# Reading a nanobody interface on a DUF3768 domain-containing protein

The starting design was a 122-residue nanobody modelled against a bacterial DUF3768 domain-containing protein. All structures and binding effects described here were computed rather than measured, and they may be mistaken.

Target sequence: MESQSDDACLQSTQDRKLRIRELNDALRKGRGQGQLFVTPGVIDLANGALPDIVVMVSEFDEFTEENDPHGEHDFGAFTYRGEKLFWKIDYYDRSLQAGSDDPADDAVTMRVLTIMLAREY

Starting nanobody: AVQLQASGGGFVQPGGSLRLSCAASGFTTPPEAIGWFRQAPGKEREFVSYIGYSGGKTYYEDSVKGRFTISRDNSKNTVYLQMNSLRAEDTATYYCAAHAIDYTIGRLTTYWGQGTQVTVSS

Predicted structure:
């Protein structure tokens, strides 16, 4: 007996992961829908050169199985001026009151990208 | 209202040059950076260059380094992209973009202008 429901579910799960990755990459590269925040520590570290950090996040490509086990491209770490920084994307409902019901669907999701110092995490 | 008006696109032969302009208005405080993205047919919009407001530091995507130069005329709130040694792969719609930050909450907002077409064809 072959389960077509199991194969369709696996394919739908992989399609959802690819859509989530696509939406996350778009936001990270500055062209997607969502909100972007930087922490006070990042503002201080940048000292007027915040575009350095925005460019580094947009160009980030060091995803590994250890740091990106679900393949969603929702987190990364990098170094700037001797400080370790994180960027991450969180999925909220559009009212920002709870988690999203479907992160693959922009109609019900508000993506929030936050850039922070590692010690602020 | 914030407005970014891009101009200067056109048709040019490979090896030629174009200069894009982006006039900015409507900002209550100066944006952190103004720059350029581009989008070729069937591809994702990609970063090209930024110039920072403080200190005037410039940033370039690797494939345009040495060929494109971004600059700013503060007296006219205008940013320029001088594009030299143009190649077929530079063909795209070029968009001006500005990053503004609300320091009270740390929110960074990107404002987009209308695109201007650059076509490099022999």
């Amino acid at each position: 007996m072959e389960s077509q429901s199991d194969d369709a579910c696996l394919q739908s799960t992989q399609d959802r992961k690819l859509r989530i990755r696509e939406l996350n990459d778009a936001l990270r590269k500055g062209r997607g829908q969502g909100q972007l925040f930087v922490t006070p520590g990042v503002i201080d570290l940048a000292n007027g050169a915040l575009p350095d950090i925005v460019v580094m996040v947009s160009e980030f490509d060091e995803f590994t199985e250890e740091n990106d086990p679900h393949g969603e491209h929702d987190f990364g770490a990098f170094t700037y001026r001797g400080e370790k920084l994180f960027w991450k994307i969180d999925y909220y409902d559009r009212s920002l009151q709870a988690g999203s019901d479907d992160p693959a669907d922009d109609a019900v999701t508000m993506r929030v990208l936050t850039i922070m110092l590692a010690r602020e995490y | 209202a914030v407005q970014l008006q891009a101009s200067g696109g056109g048709f040019v032969q490979p090896g030629g040059s174009l200069r894009l302009s982006c006039a900015a208005s409507g900002f209550t405080t100066p944006p952190e950076a103004i720059g350029w993205f581009r989008q070729a047919p069937g591809k994702e919009r990609e970063f090209v260059s930024y110039i920072g407001y403080s200190g005037g530091k410039t940033y370039y995507e690797d494939s345009v380094k040495g060929r494109f130069t971004i600059s700013r005329d503060n007296s006219k709130n205008t940013v320029y992209l001088q594009m030299n040694s143009l190649r077929a792969e530079d063909t795209a719609t070029y968009y001006c973009a500005a990053h503004a930050i609300d320091y009270t909450i740390g929110r960074l907002t990107t404002y987009w202008g209308q695109g201007t077409q650059v076509t490099v064809s022999s």

Residues are numbered sequentially along each chain, with no antibody numbering scheme.

The nanobody's CDR3 loop lay along a target strand, where binder Gly106 and Leu108 formed main-chain hydrogen bonds with target Val38 and Leu36, respectively. Binder Arg107 rested against target Gln35 and Phe37, while binder Ile101 and Tyr103 met target Ile43 on a nearby helix.

A second patch centred on the target helix bearing Pro51, Asp52 and Val55. It was covered by binder Ala33 from CDR1 and Tyr50, Lys57 and Tyr59 from CDR2, with Lys57 forming a salt bridge to target Asp52. In the binder's framework, Glu44 and Arg45 held target Arg31, although Glu44 also sat near the like charge of target Glu22.

## The strand beside CDR3

The first mutant carried L108D, and computed binding fell far below that of the starting design. Binder Leu108 had paired its backbone with target Leu36 and also packed against that residue. With aspartate there, no reliable pose was found. Aspartate can make the same backbone bonds in principle, so the likely problem was a charged side chain in a nonpolar setting, where shedding water is costly.

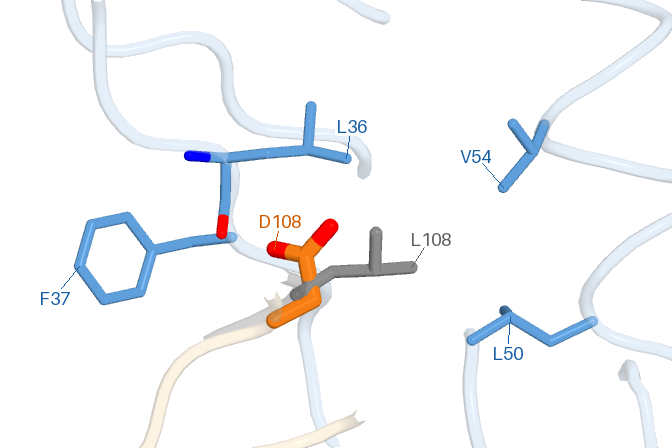
L108D laid onto the earlier pose, with the old side chain in gray, the new one in orange and target Leu36, Phe37, Leu50 and Val54 in blue. The close-ups each come from a single predicted structure, whose polar contacts are dashed; the discussion ignores those that don't recur across predictions.

## CDR2 against the helix

Y59E, also made in the starting design, had a strongly negative predicted effect. Binder Tyr59 had lain across target Pro51, Asp52 and Val55, hydrogen bonding to both the backbone and the side chain of Asp52. The mutant could not be placed with confidence. Glutamate removed the ring and would bring a negative charge toward an acidic residue, and either could have contributed.

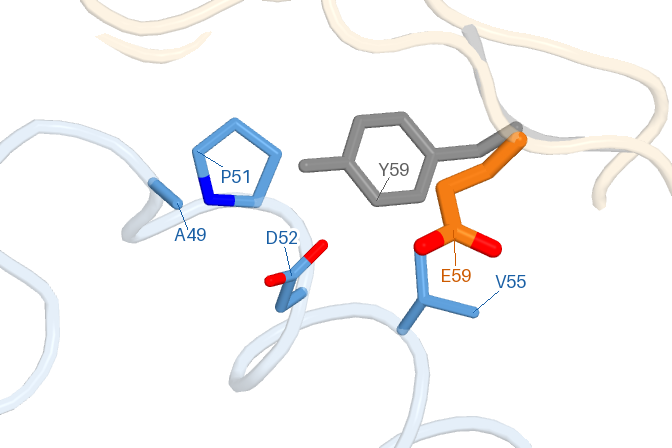
Y59E laid onto the earlier pose beside target Ala49, Pro51, Asp52 and Val55.

With Y59F, computed binding again dropped steeply, and the model gave no dependable complex. Phenylalanine keeps the ring of binder Tyr59 and lacks only its hydroxyl. This comparison suggested that ring packing alone was insufficient, and that hydrogen bonding to target Asp52 was central to the tyrosine's role.

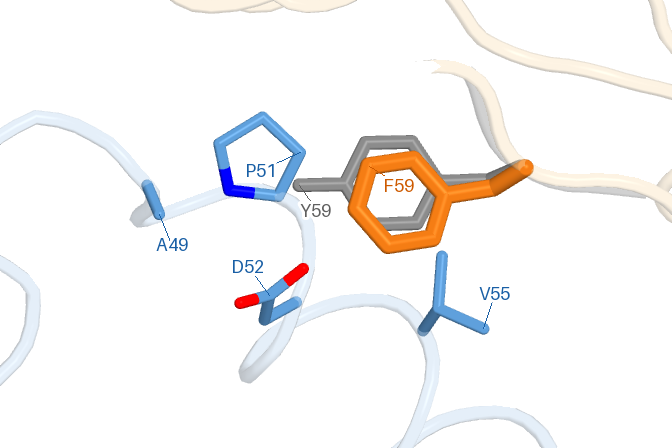
Y59F superimposed on the earlier pose, with target Ala49, Pro51, Asp52 and Val55.

The change Y50N sent computed binding sharply down. Binder Tyr50 had leaned on target Val55, whereas the asparagine mutant had no well-defined placement. A short polar amide probably could not replace the reach and broad surface of a ring against valine's methyl groups.

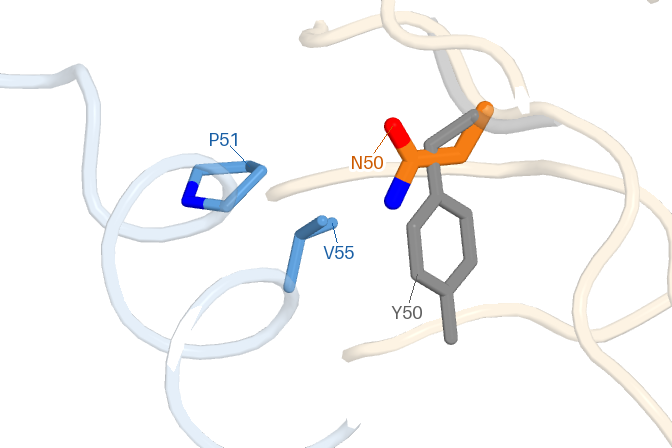
Y50N laid onto the earlier pose near target Pro51 and Val55.

## Side chains along CDR3

For Y103F, the predicted effect was large and negative. Binder Tyr103 had packed against target Ile43, and without its hydroxyl the pose became uncertain. Phenylalanine should be capable of similar packing, so the contacts did not explain the loss.

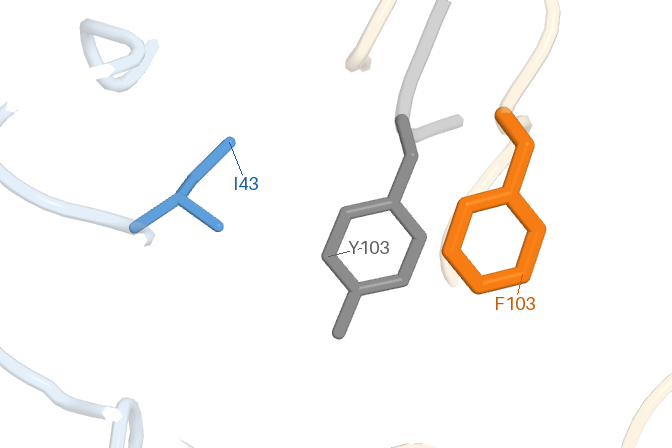
Y103F overlaid on the earlier pose next to target Ile43.

I105M left computed binding about where it was. Binder Ile105 only grazed target Phe37, and the more flexible methionine did the same. Elsewhere, binder Glu44 no longer sat close to target Glu22, and binder Arg45 lost its backbone hydrogen bond to target Arg31, differences that may have offset each other. The starting design remained the current lead.

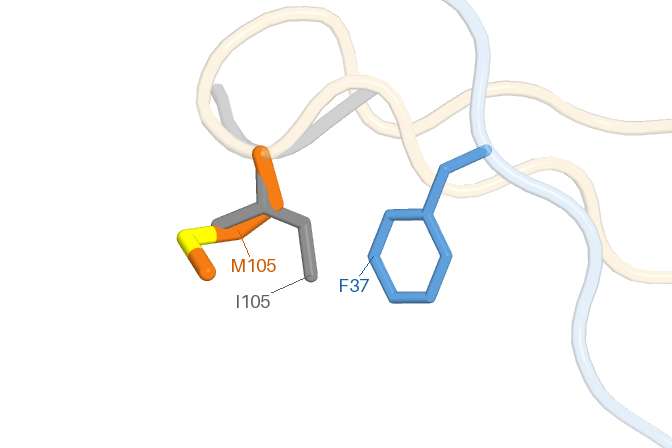
I105M beside target Phe37.

## CDR2 around Ala49 and Asp52 of the target

G55D raised computed binding by a large margin, and this mutant became the current lead. Binder Gly55 had made no consistent contact with the target, and the new aspartate merely brushed Ala49 in a target loop. The like-charge approach of binder Glu44 to target Glu22 disappeared, but that had also happened with I105M without a net benefit. The contacts therefore did not account for so large a gain. One possibility is that replacing a flexible glycine steadied CDR2 in a useful shape.

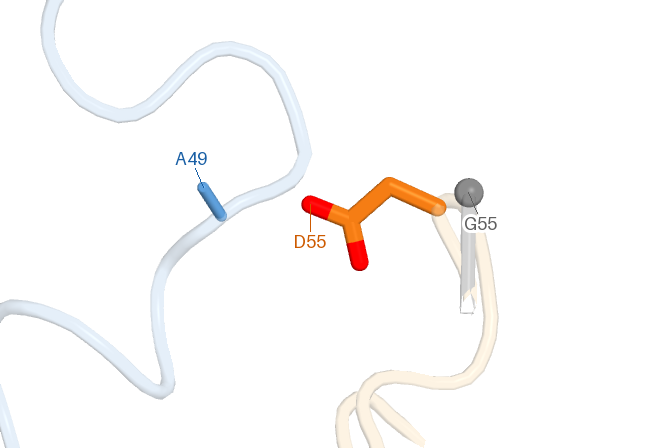
G55D beside target Ala49.

Adding Y59N to the current lead had a strongly negative predicted effect. Binder Tyr59 still spanned target Pro51, Asp52 and Val55 in the lead, but the mutant yielded no trustworthy pose. Asparagine can donate hydrogen bonds, yet it was probably too short to deliver them where the tyrosine did, and it offered no ring.

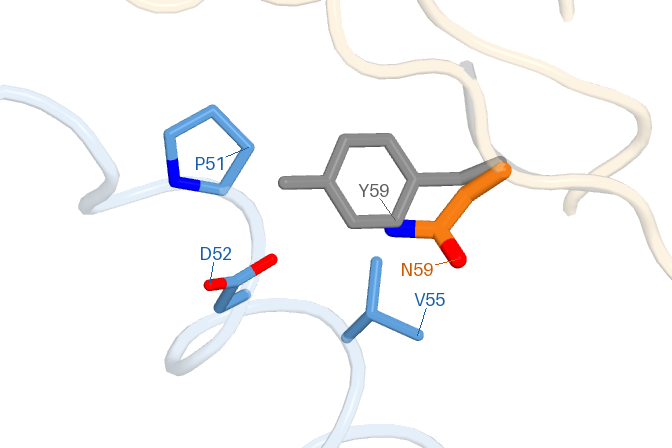
Y59N laid onto the earlier pose, with target Pro51, Asp52 and Val55.

## Nonpolar surfaces under CDR3 and CDR2

Computed binding went far down with I101W. In the current lead, binder Ile101 fitted against target Val38 and Ile43, and with tryptophan the complex could not be modelled confidently. Both side chains are hydrophobic, so size and shape were the likelier issue: a broad, rigid indole may not fit a space that suits isoleucine.

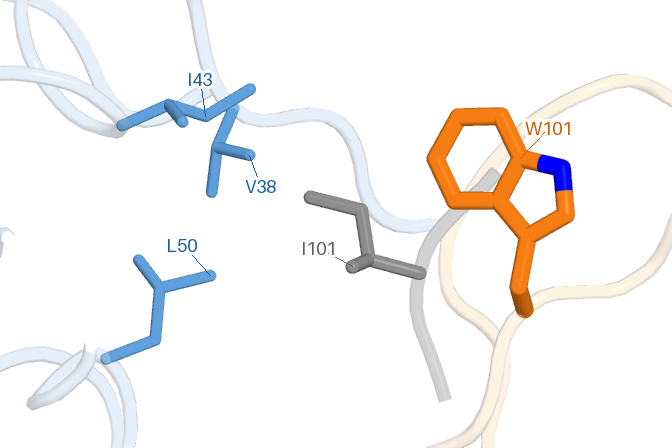
I101W superimposed on the earlier pose among target Val38, Ile43 and Leu50.

Y103F, now made alongside Asp55, once more lowered computed binding greatly. As before, binder Tyr103 had rested on target Ile43, and the phenylalanine version had no reliable placement. The same result in two backgrounds pointed to a role for the hydroxyl, perhaps in supporting the loop's own structure, though the target contacts did not reveal one.

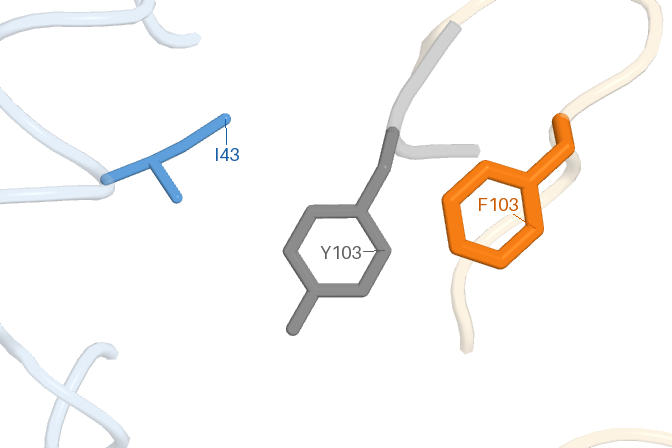
Y103F laid onto the earlier design's pose beside target Ile43.

The Y59M mutant lost much of the lead's computed binding. The packing and hydrogen bonds of binder Tyr59 gave way to an uncertain pose. Methionine could offer nonpolar surface to target Pro51 and Val55, but it has no side-chain donor for Asp52, a limitation it shares with phenylalanine.

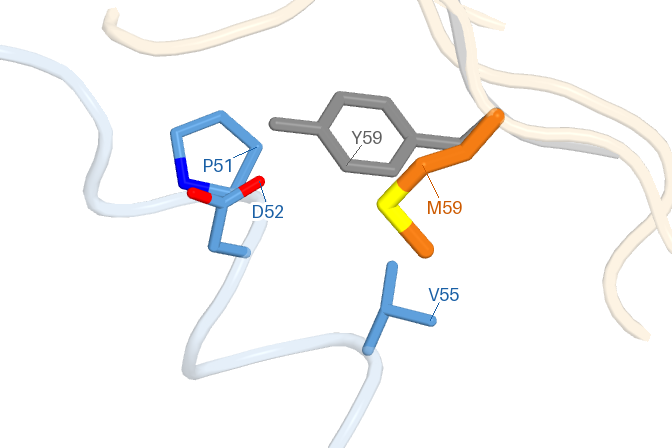
Y59M overlaid on the earlier pose near target Pro51, Asp52 and Val55.

I105T had a positive predicted effect and joined G55D in the current lead. Like the isoleucine before it, binder Thr105 made only glancing contact with target Phe37, so no new interaction explained the gain. Threonine keeps isoleucine's branching near the backbone but is smaller and more polar. Since methionine had been neutral, a reasonable inference was that this marginal position had little use for hydrophobic bulk.

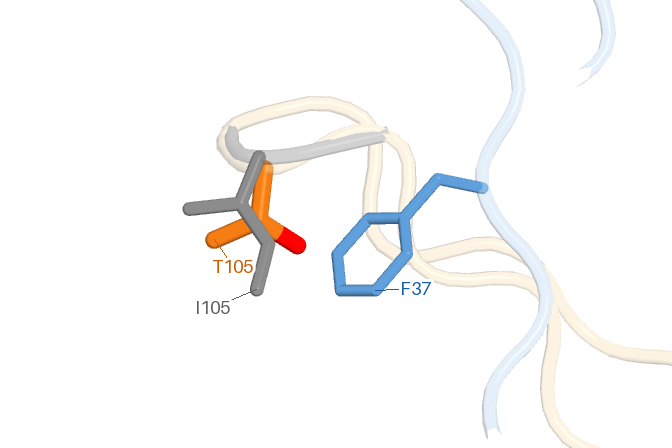
I105T beside target Phe37.

## The target helix from Leu50 to Val55

With Y59D, computed binding fell far below that of the new lead. In place of the tyrosine's packing and hydrogen bonds, binder Asp59 put a negative charge close to target Asp52, and the nanobody shifted. Packing was also lost between binder Glu32 and target Leu50, binder Phe37 and target Gly30, and binder Glu44 and target Arg31. Repulsion may have contributed, although uncharged replacements had also fared badly, which implicated the loss of tyrosine itself.

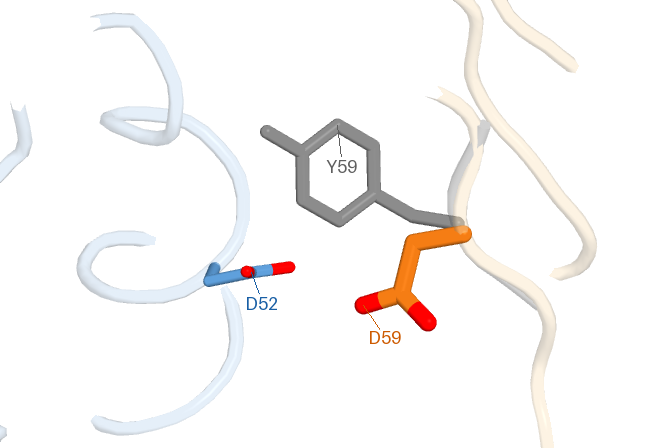
Y59D near target Asp52, with the old binder laid onto the new pose.

H99L moved computed binding up and was carried forward with G55D and I105T. Binder His99, in CDR3, had scarcely reached target Val54, whereas leucine packed against it. An aliphatic side chain plausibly suited this valine better than a polar imidazole did. The surroundings adjusted too: binder Glu32 gained contact with target Pro51, and binder Leu108 took over from Ile101 against target Val38, while binder Phe37 lost its packing with target Gly30. The benefit may have reflected this wider repacking as well as the direct contact.

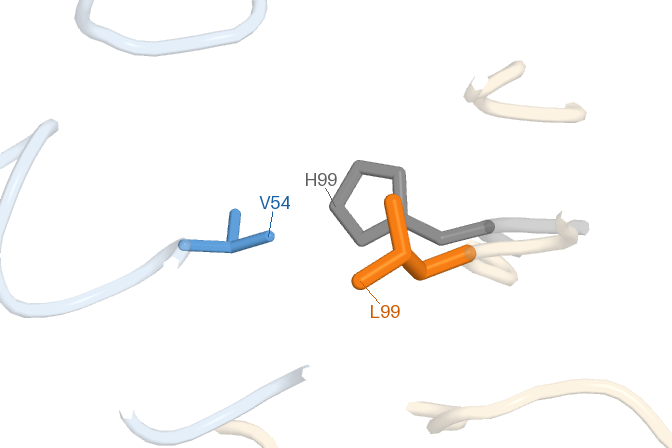
H99L beside target Val54.

The predicted effect of Y59G was heavily negative. With no side chain, binder residue 59 kept no steady hold on target Pro51, Asp52 or Val55, and the pose moved. Neighbours partly filled in, as binder Phe47 met target Val55 and binder Tyr50 packed against Pro51 and hydrogen bonded to Asp52. However, binder Glu32 left target Leu50, and hydrogen bonds were lost from binder Arg45 to target Arg31 and from binder Ser54 to target Gly48. The substitute contacts apparently could not repay those losses.

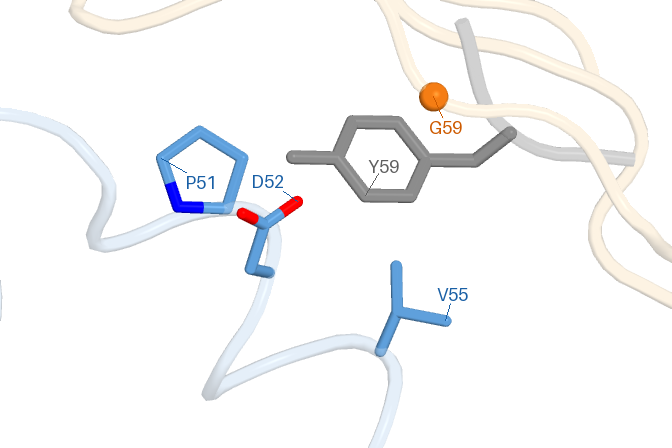
Y59G with target Pro51, Asp52 and Val55.

L99M made no appreciable difference to computed binding, so the current lead kept leucine. Binder Met99 preserved the contact with target Val54 and also reached Pro51. The added contact may have been balanced by the cost of ordering a more flexible side chain.

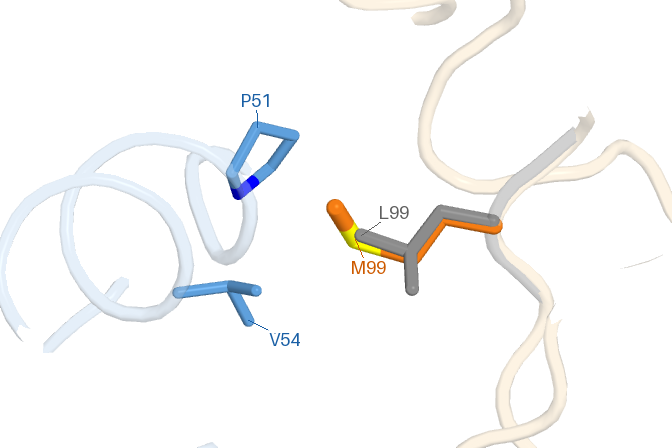
L99M beside target Pro51 and Val54.

## The base of CDR3

T110S was essentially neutral in its predicted effect and was not retained. Binder Thr110 had lightly touched target Gly30, while serine made no persistent contact. The methyl group that distinguishes the two seemed to contribute little at this edge of the interface.

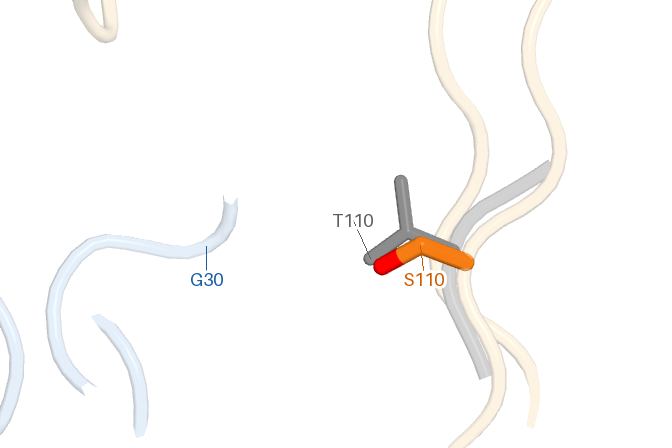
T110S near target Gly30.

## The interface as a whole

The highest-ranked design of the series combined G55D, I105T and H99L. Its computed binding was far above that of the starting design, and its interface was predicted with confidence.

Final nanobody: AVQLQASGGGFVQPGGSLRLSCAASGFTTPPEAIGWFRQAPGKEREFVSYIGYSDGKTYYEDSVKGRFTISRDNSKNTVYLQMNSLRAEDTATYYCAALAIDYTTGRLTTYWGQGTQVTVSS

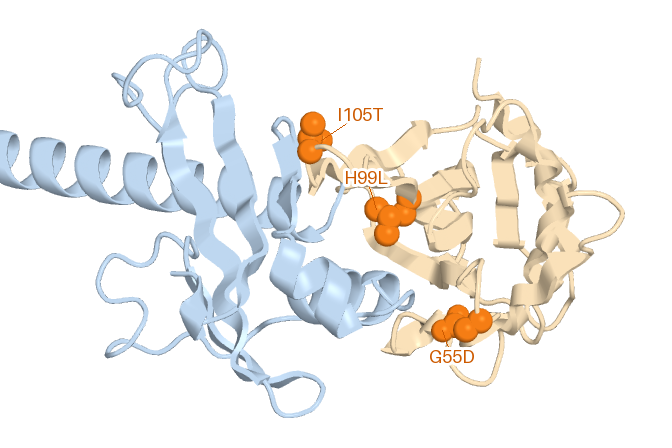
The whole final complex, with the target in pale blue, the binder in pale orange and the side chains that differ from the start as orange spheres.

On the target helix, the predictions favored tyrosine at binder position 59, with a ring to cover target Pro51 and Val55 and a hydroxyl to engage Asp52. Every replacement tried there, whether acidic, polar, nonpolar or glycine, was strongly disfavored. They also favored tyrosine over asparagine at binder position 50, and leucine or methionine at position 99 to meet target Val54.

Along the target strand and around its Ile43, the predictions favored keeping binder Leu108, Ile101 and Tyr103. The changes to avoid were an acidic side chain at 108, the bulk of tryptophan at 101 and removal of the hydroxyl at 103. The backbone pairing of CDR3 was present in both the starting and final designs, as were the salt bridges from binder Lys57 to target Asp52 and from binder Glu44 to target Arg31, though no mutant tested them in isolation.

At the rim, the predictions favored aspartate over glycine at binder position 55 and threonine over larger hydrophobic residues at 105, while 110 accepted threonine or serine. Overall, they favored a binder that covered the target's nonpolar patches with side chains of fitting size, kept its interface tyrosines intact and placed small polar residues at the edges.